How can an antibody grip a surface where positively charged side chains lie beside small residues and exposed backbone? Covering a charge or a peptide group strips away its water, a cost the binder must repay with suitable partners and a close fit. The target here is a bacterial translation initiation factor, and the binder is an antibody Fv.

Target sequence: MSLKRLGGGKAVSIVTGLALETDDLKELCRLLKQKCGVGGTVKDFTIEIQGDKRTIIQTELEKKGFRVKLAGG

Starting design: VH: EVKLEESGGGLVQAGGSMKLSCVASGFTFSDDAMNWVRQSPEKGLEWVAEINSKLQDYATHYAESVKGRFSISRDDSRSTVYLQMNNLRAEDTGIYYCTREVVEGPYIKFYWGQGTSVTVSS VL: DIVLTQSPASLAVSPGQRATISCRPSESSKKYGQRYMNWFQQKPGQPPKLLIYATKNLQSGVPARFTGSGSGTDFSLNIHPMEEDDIAMYFCQQLQVYPITFGGGTKLEIK

Folding the sequences together gives this model.
């Protein structure tokens, strides 16, 4: 999982390396949006969540059994 | 050139302690998670411990077989990862490899040092 | 824990022919239907060396005769054509969940 920084101090948390079917990606994205309280989308087998939500996202992914590595910043 | 060089192995009595070191060069050490993996004829390759990068607050994880006995740590200023091994048992005998986890886009690559030998006598 | 079962344990292949090594994870959880698998080569007296990462991606400097494939519950490493330089032990690895686990290894020989 990585962080993409945008101008004006904004950021996007990017979840990659998910070997999931499209339906599972959409379901996971919905959960992450809900837990983070922000917008997000599925794009090219990645999940993009508005803001720097890496800690919350890491916690939720680890609950589902993933090993998570952070990149960027 | 990327290098991982382990040291500190040798012969130790059961119940004893030993500290392994791994010095890294040729990459930005602070960005990568580091692991110890051991190899023996009886058990093959066995992951031992992980320490994450500063981005993940140096979080550690241990194989169940070594929890409470082994401690992984790192010193980013020296590009060095350590494994403190306490209360050693015969089944801890093997070659201990320092390994580097590299994040490349969506993928994680796993690289190995040369290994240092640990023999635990009864 | 995810046990990775490699087969065969030992394989002898004539030069120029195809060698196929299988790696099967113990958990076939359909919840996350695909897994990534890494493959390593280990020659005597040397550490393991990365060949294939994330199931099918060839590591830099590794010959194109190495191919990785598979999904879910069945992964394979294919070597074609087989060469004498390929005599080694081969290991699969999953690193998606703790603990990180490895296959038991496959010894690949000529003939």
């Amino acid at each position: 999982m990585s962080l993409k920084r945008l101008g004006g101090g904004k950021a996007v948390s990017i979840v990659t390396g998910l070997a999931l079917e499209t339906d599972d990606l959409k379901e996971l994205c919905r959960l992450l949006k809900q837990k983070c309280g922000v917008g997000g989308t599925v794009k090219d087998f990645t999940i993009e969540i508005q803001g720097d939500k890496r800690t919350i996202i890491q916690t939720e992914l680890e609950k589902k059994g993933f090993r998570v590595k952070l990149a960027g910043g | 050139e990327v290098k991982l060089e382990e040291s500190g192995g040798g012969l130790v009595q059961a119940g004893g302690s030993m500290k392994l070191s791994c010095v890294a060069s040729g990459f930005t050490f602070s960005d990568d998670a580091m692991n110890w993996v051991r190899q023996s004829p009886e058990k093959g390759l066995e992951w031992v411990a992980e320490i994450n990068s500063k981005l993940q607050d140096y979080a550690t994880h241990y194989a169940e077989s070594v929890k409470g006995r082994f401690s992984i740590s790192r010193d980013d200023s020296r590009s060095t990862v350590y494994l403190q091994m306490n209360n050693l048992r015969a089944e801890d005998t093997g070659i201990y490899y320092c390994t580097r986890e590299v994040v490349e886009g969506p993928y994680i690559k796993f690289y190995w040092g040369q290994g240092t030998s640990v023999t635990v006598s009864s | 824990d995810i046990v990775l079962t490699q087969s065969p344990a030992s394989l002898a292949v004539s030069p120029g022919q195809r060698a196929t090594i299988s790696c099967r994870p113990s958990e076939s959880s359909k919840k996350y239907g695909q897994r990534y698998m890494n493959w390593f080569q280990q020659k005597p007296g040397q550490p393991p060396k990365l060949l294939i990462y994330a199931t099918k991606n060839l590591q830099s400097g590794v010959p194109a005769r190495f191919t990785g494939s598979g999904s879910g519950t069945d992964f394979s490493l294919n070597i074609h054509p087989m060469e004498e330089d390929d005599i080694a032990m081969y290991f699969c690895q999953q690193l998606q969940v703790y603990p990180i686990t490895f296959g038991g290894g496959t010894k690949l020989e000529i003939k």

Everything concluded here, about structures and outcomes alike, comes from computational prediction and not from measurement. H: and L: mark the binder's heavy and light chains, each numbered sequentially, while residues without a prefix belong to the target. The starting design is the first lead.

H:Q56, in CDR-H2, hydrogen-bonds to the backbone of V68 and L70 and lies against K69, while L:V97, in CDR-L3, touches G65. Do H:Q56->M and L:V97->S make the association less stable? Yes, it is predicted to become far less stable. No reliable pose emerges. Methionine cannot replace the amide's hydrogen bonds, a plausible cause, though the serine may also contribute.

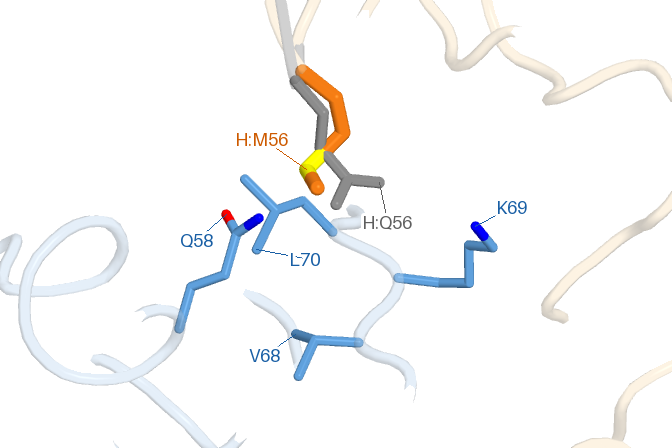
H:Q56->M is laid onto the earlier pose near V68, K69 and L70, with the old side chain gray, the new one orange and the target blue. Each close-up shows one of several predicted models, with close polar atoms joined by dashes; the text goes by what most predictions agree on, which may be fewer bonds.

H:E50, in CDR-H2, forms salt bridges with R67 and K69, and L:L95, in CDR-L3, makes a backbone hydrogen bond to R67. With H:E50->W and L:L95->M, is binding tightened or loosened? Greatly loosened, by the look of the prediction. The complex has no dependable arrangement, probably because tryptophan removes a countercharge and crowds the basic side chains.

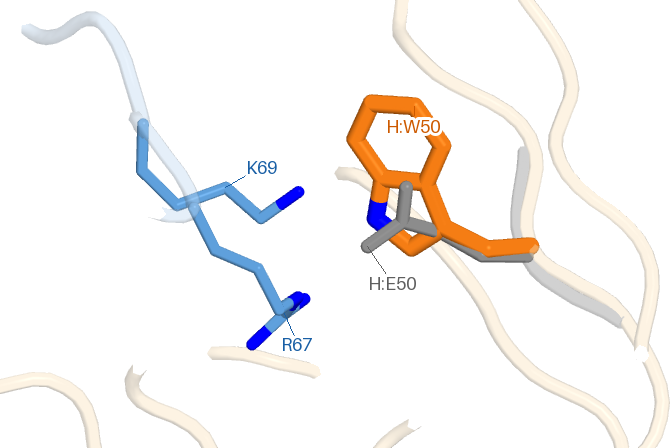
H:E50->W is laid onto the earlier pose beside R67 and K69.

H:E101, in CDR-H3, also pairs with R67 and K69. Would you expect H:E101->I, together with L:L95->Y at the backbone contact to R67, to loosen the hold? Yes, the modelled hold loosens sharply. Again the binder cannot be placed with confidence. Lost charge pairing is a likely reason, although L:L95 changes in both glutamate variants and could share the blame.

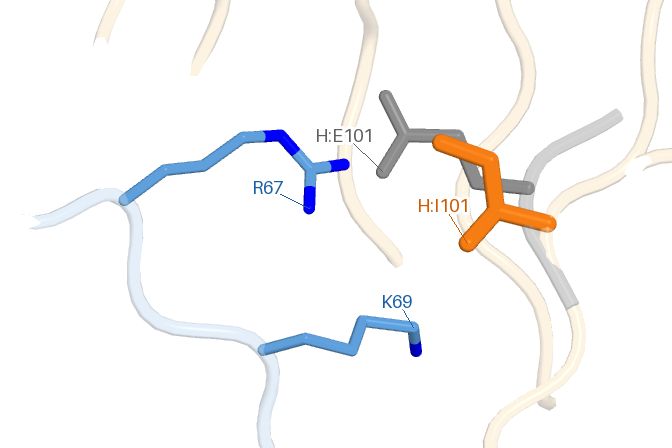
H:E101->I is shown with R67 and K69.

H:E104, in CDR-H3, has no lasting target contact, and L:Q34, in CDR-L1, only grazes A19. After H:E104->G and L:Q34->Y, is predicted binding up, down or flat? Up, and this variant becomes the current lead. The tyrosine settles against A19, the glycine brushes A71, and L:Y98 gains a hydrogen bond to K69. The ring may cover the alanine better, or glycine may let its loop relax.

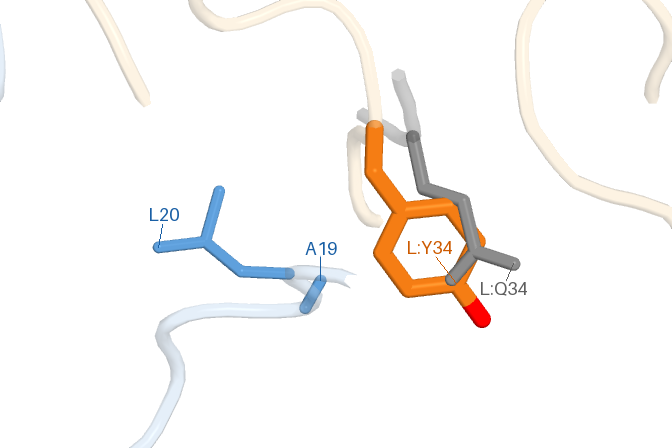
L:Q34->Y is shown near A19 and L20.

In CDR-H3, H:V103 rests on K69 and H:P106 makes a backbone hydrogen bond to T16. Compared with the current lead, does the variant with H:V103->W and H:P106->T bind better? No, predicted binding declines steeply. Tryptophan reaches both K69 and A71, but threonine sits free of the target, and K69 loses its contacts with H:A33 and L:Y98. The bulky ring may disturb the fit around the lysine.

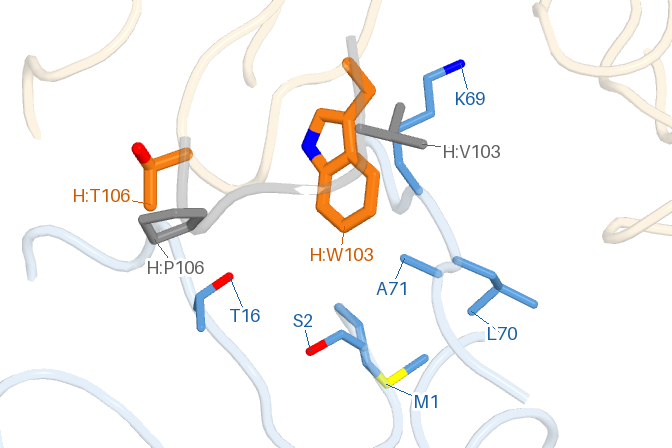
H:V103->W and H:P106->T are shown with T16, K69, L70 and A71.

H:N52, in CDR-H2, hydrogen-bonds to K69, and L:Y34 lies against A19. Do H:N52->W and L:Y34->D destabilize the association? Yes, the computed association is much less stable. No convincing pose remains. Tryptophan plausibly crowds K69 while removing an oxygen that accepts its hydrogen bond, and aspartate is a poor cover for alanine.

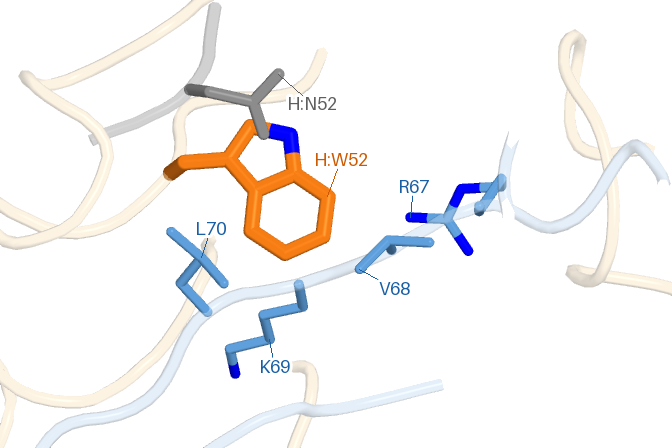
H:N52->W is shown beside target residues R67 to L70.

H:L55, in CDR-H2, covers L70 and A71, while H:Y107, in CDR-H3, lies on G17. Do H:L55->M and H:Y107->R tighten or loosen binding? They loosen it, according to the model. Methionine keeps the leucine's contacts and adds G72, but arginine leaves G17, and H:I108 comes away from K69. Glycine exposes flat backbone that suits a ring, so losing tyrosine seems the likelier cause.

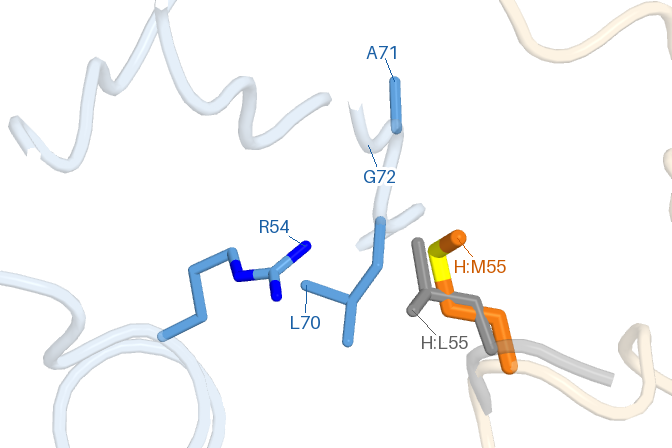
H:L55->M is shown with L70, A71 and G72.

H:P106 has its backbone bond to T16, whereas L:P99, in CDR-L3, has no steady partner. Would you expect H:P106->Y and L:P99->S to loosen the hold? No, they are predicted to tighten it, and both pass into the current lead. The tyrosine keeps the T16 bond, nestles against T16 and G17, and hydrogen-bonds to the backbones of G17 and F45. L:S99 makes a backbone hydrogen bond to R67, while L:L95 and L:Q96 lose theirs. Replacing proline frees a backbone NH, which may help, although threonine at H:106 did not hold the target in its own variant.

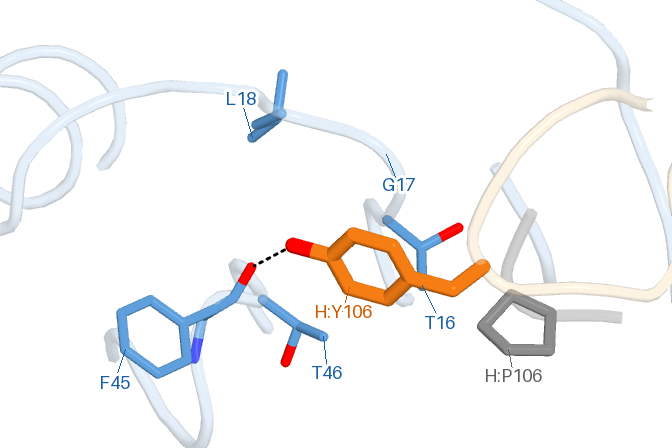
H:P106->Y is shown with T16, G17 and F45.

H:Q56 still bonds to the backbone of V68 and L70, and H:Y107 still covers G17. Up, down or flat: binding after H:Q56->D and H:Y107->V? Down, in the prediction. Aspartate holds L70 but loses V68 and K69, valine hardly reaches G17, and H:Y106 gives up several contacts. Both replacements may be too short, and aspartate also lacks the amide's hydrogen-bond donor.

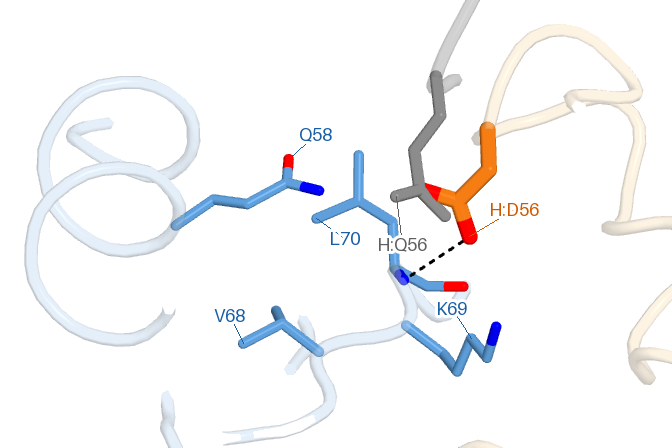
H:Q56->D is shown beside V68, K69 and L70.

H:Y106 engages T16, G17 and F45, and L:L95 now leans on R67. Do H:Y106->M and L:L95->P improve on the current lead? No, predicted binding is on a par, so the lead stays. Methionine touches T16 and T46 and preserves the backbone pairing with G17, but loses F45. L:P95 and L:Q96 make backbone hydrogen bonds to R67, while H:Y107 leaves G17. Gains may offset losses, and the tyrosine hydroxyl appears dispensable here.

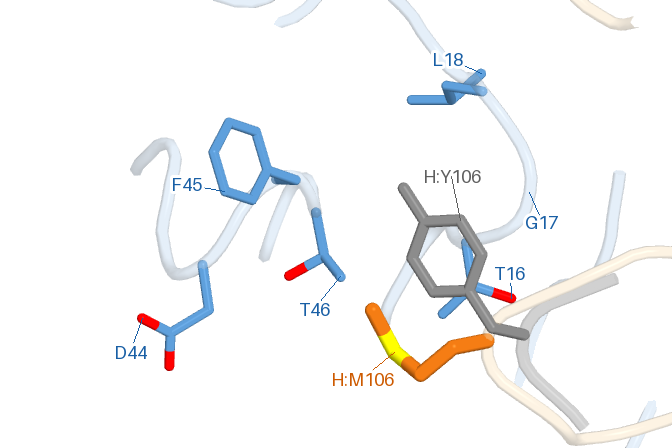
H:Y106->M is shown with T16, G17, F45 and T46.

L:Y36, in CDR-L1, touches G17 and A19 and hydrogen-bonds to their backbone, while L:Y98, in CDR-L3, now touches and bonds to E62. Do L:Y36->I and L:Y98->N make the association less stable? No, it is predicted to become more stable, and the current lead takes both mutations. Isoleucine retains only the contact with A19, asparagine skims R67, and the salt bridge from L:K31 to E27 disappears. These losses do not explain the improvement, though smaller side chains might ease crowding.

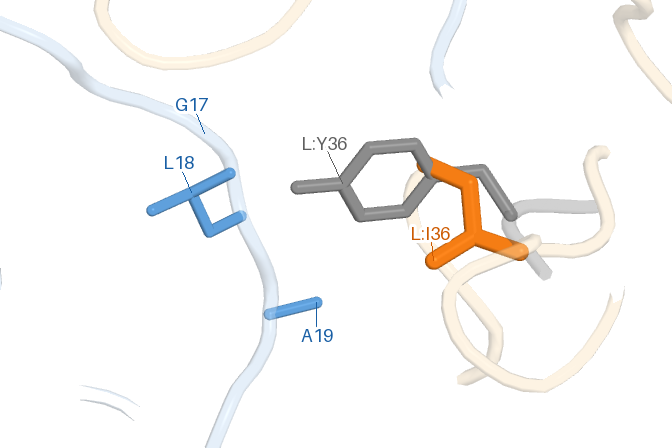
L:Y36->I is shown near G17, L18 and A19.

L:Y34 no longer has a steady contact, while L:V97 sits against E62 and G65. With L:Y34->S and L:V97->G, is binding tightened or loosened? Loosened, as modelled. Serine stays clear of the target. Glycine makes a backbone hydrogen bond to R67, but L:Q96 and L:S99 lose theirs and the valine's packing is gone. A more flexible CDR-L3 may hold the arginine less well.

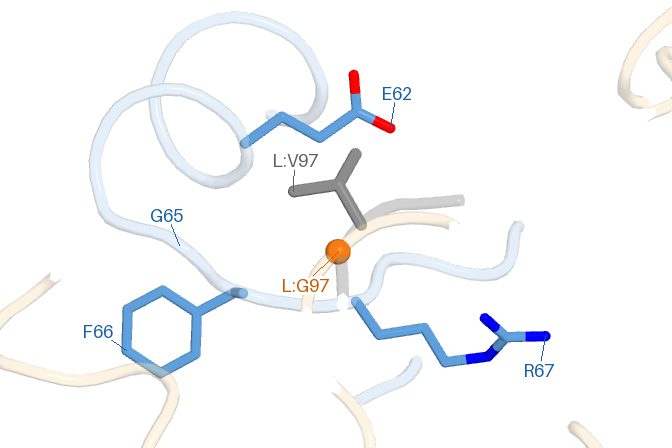
L:V97->G is shown with E62, G65 and R67.

H:L55 continues to cover L70 and A71, and H:Y107 covers G17. Would you expect H:L55->F and H:Y107->G to loosen the hold? Yes, the predicted hold loosens. Phenylalanine extends to G72, but glycine scarcely meets G17, and H:Y106 loses its bonds to T16 and G17. Every replacement of H:Y107 has accompanied a decline, suggesting that its ring supports this loop, though it never changes alone.

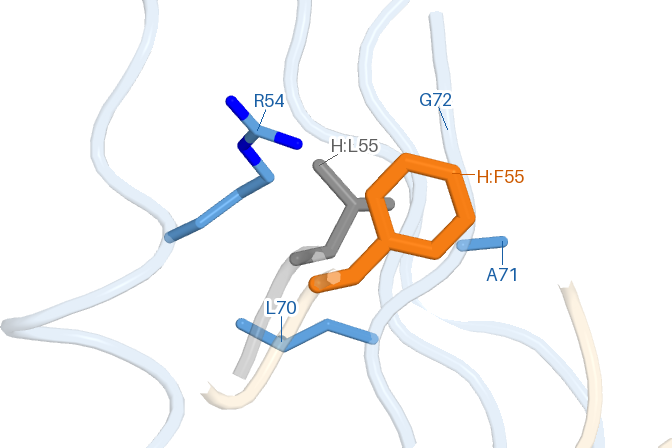
H:L55->F is shown with L70, A71 and G72.

H:E101 now forms a salt bridge with R67 and lies along K69, while H:G105, in CDR-H3, grazes T16. Is computed binding up, down or flat after H:E101->Y and H:G105->L? Far down. No trustworthy pose is found. As with isoleucine at H:101, a countercharge is lost, and leucine may also prevent a turn that glycine allows.

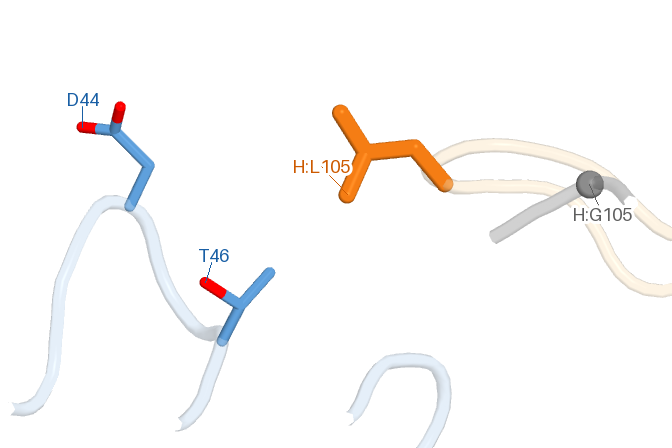
H:G105->L is laid onto the earlier pose near D44 and T46.

H:F110, in CDR-H3, makes no regular target contact, and L:Q96 has a backbone hydrogen bond to R67. Does the variant with H:F110->L and L:Q96->G bind better than the current lead? No, predicted binding declines. Leucine remains off the target and glycine keeps the bond, yet H:Y106 loses its bonds to T16 and G17, and L:I100 leaves R67. The effect seems indirect, perhaps through weaker support for the loops.

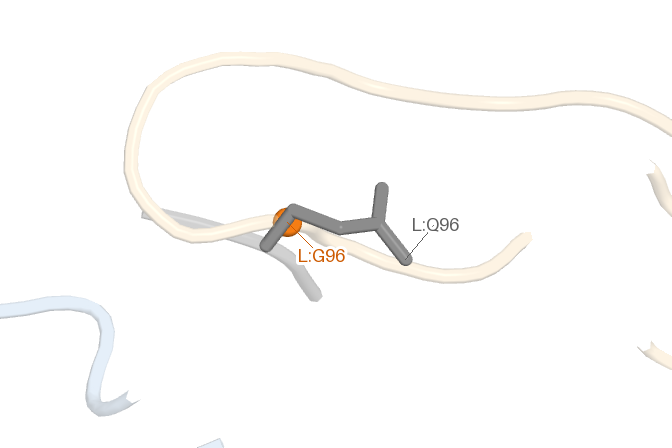
L:Q96->G is shown, with no target residue close enough to be drawn.

The best design overall carries H:E104->G, H:P106->Y, L:Q34->Y, L:Y36->I, L:Y98->N and L:P99->S. It is predicted to bind far better than the start, with moderate confidence in its interface. These mutations arrive in pairs, so their individual contributions remain uncertain.

Final design: VH: EVKLEESGGGLVQAGGSMKLSCVASGFTFSDDAMNWVRQSPEKGLEWVAEINSKLQDYATHYAESVKGRFSISRDDSRSTVYLQMNNLRAEDTGIYYCTREVVGGYYIKFYWGQGTSVTVSS VL: DIVLTQSPASLAVSPGQRATISCRPSESSKKYGYRIMNWFQQKPGQPPKLLIYATKNLQSGVPARFTGSGSGTDFSLNIHPMEEDDIAMYFCQQLQVNSITFGGGTKLEIK

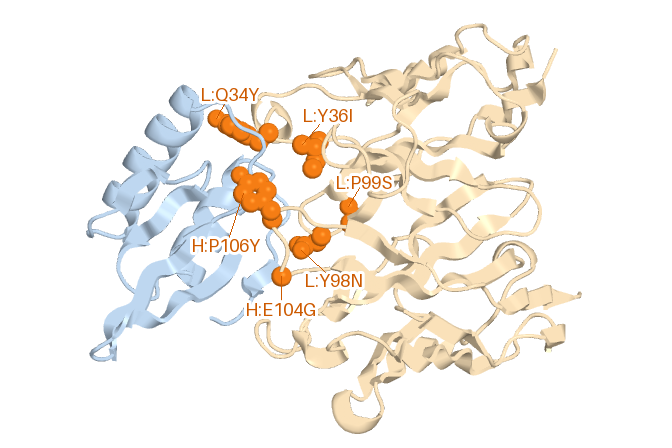
The whole final complex is shown with the target pale blue, the binder pale orange and the side chains that differ from the start as orange spheres.

What does this target want? The predictions favor a binder organized around R67 and K69, with acidic side chains at H:50 and H:101 and a small amide at H:52. Nonpolar H:A33, H:V103 and H:I108 line the lysine, while L:L95 and L:I100 flank the arginine and L:Q96 and L:S99 make backbone hydrogen bonds to it. Glutamine at H:56 suits the exposed backbone of V68 and L70, with leucine at H:55 covering L70 and A71.

Around T16 and G17, the predictions favor tyrosine at H:107 and a sizeable side chain at H:106, where tyrosine and methionine appear in comparable variants. Compact hydrophobic residues fit at L:36, against A19, and at L:97, against E62 and G65, alongside a smaller polar residue at L:98. The models argue against neutralizing the central glutamates, crowding K69 with tryptophan, or trimming L:Q96 and L:V97 to glycine. Extra contacts alone do not ensure better predicted binding.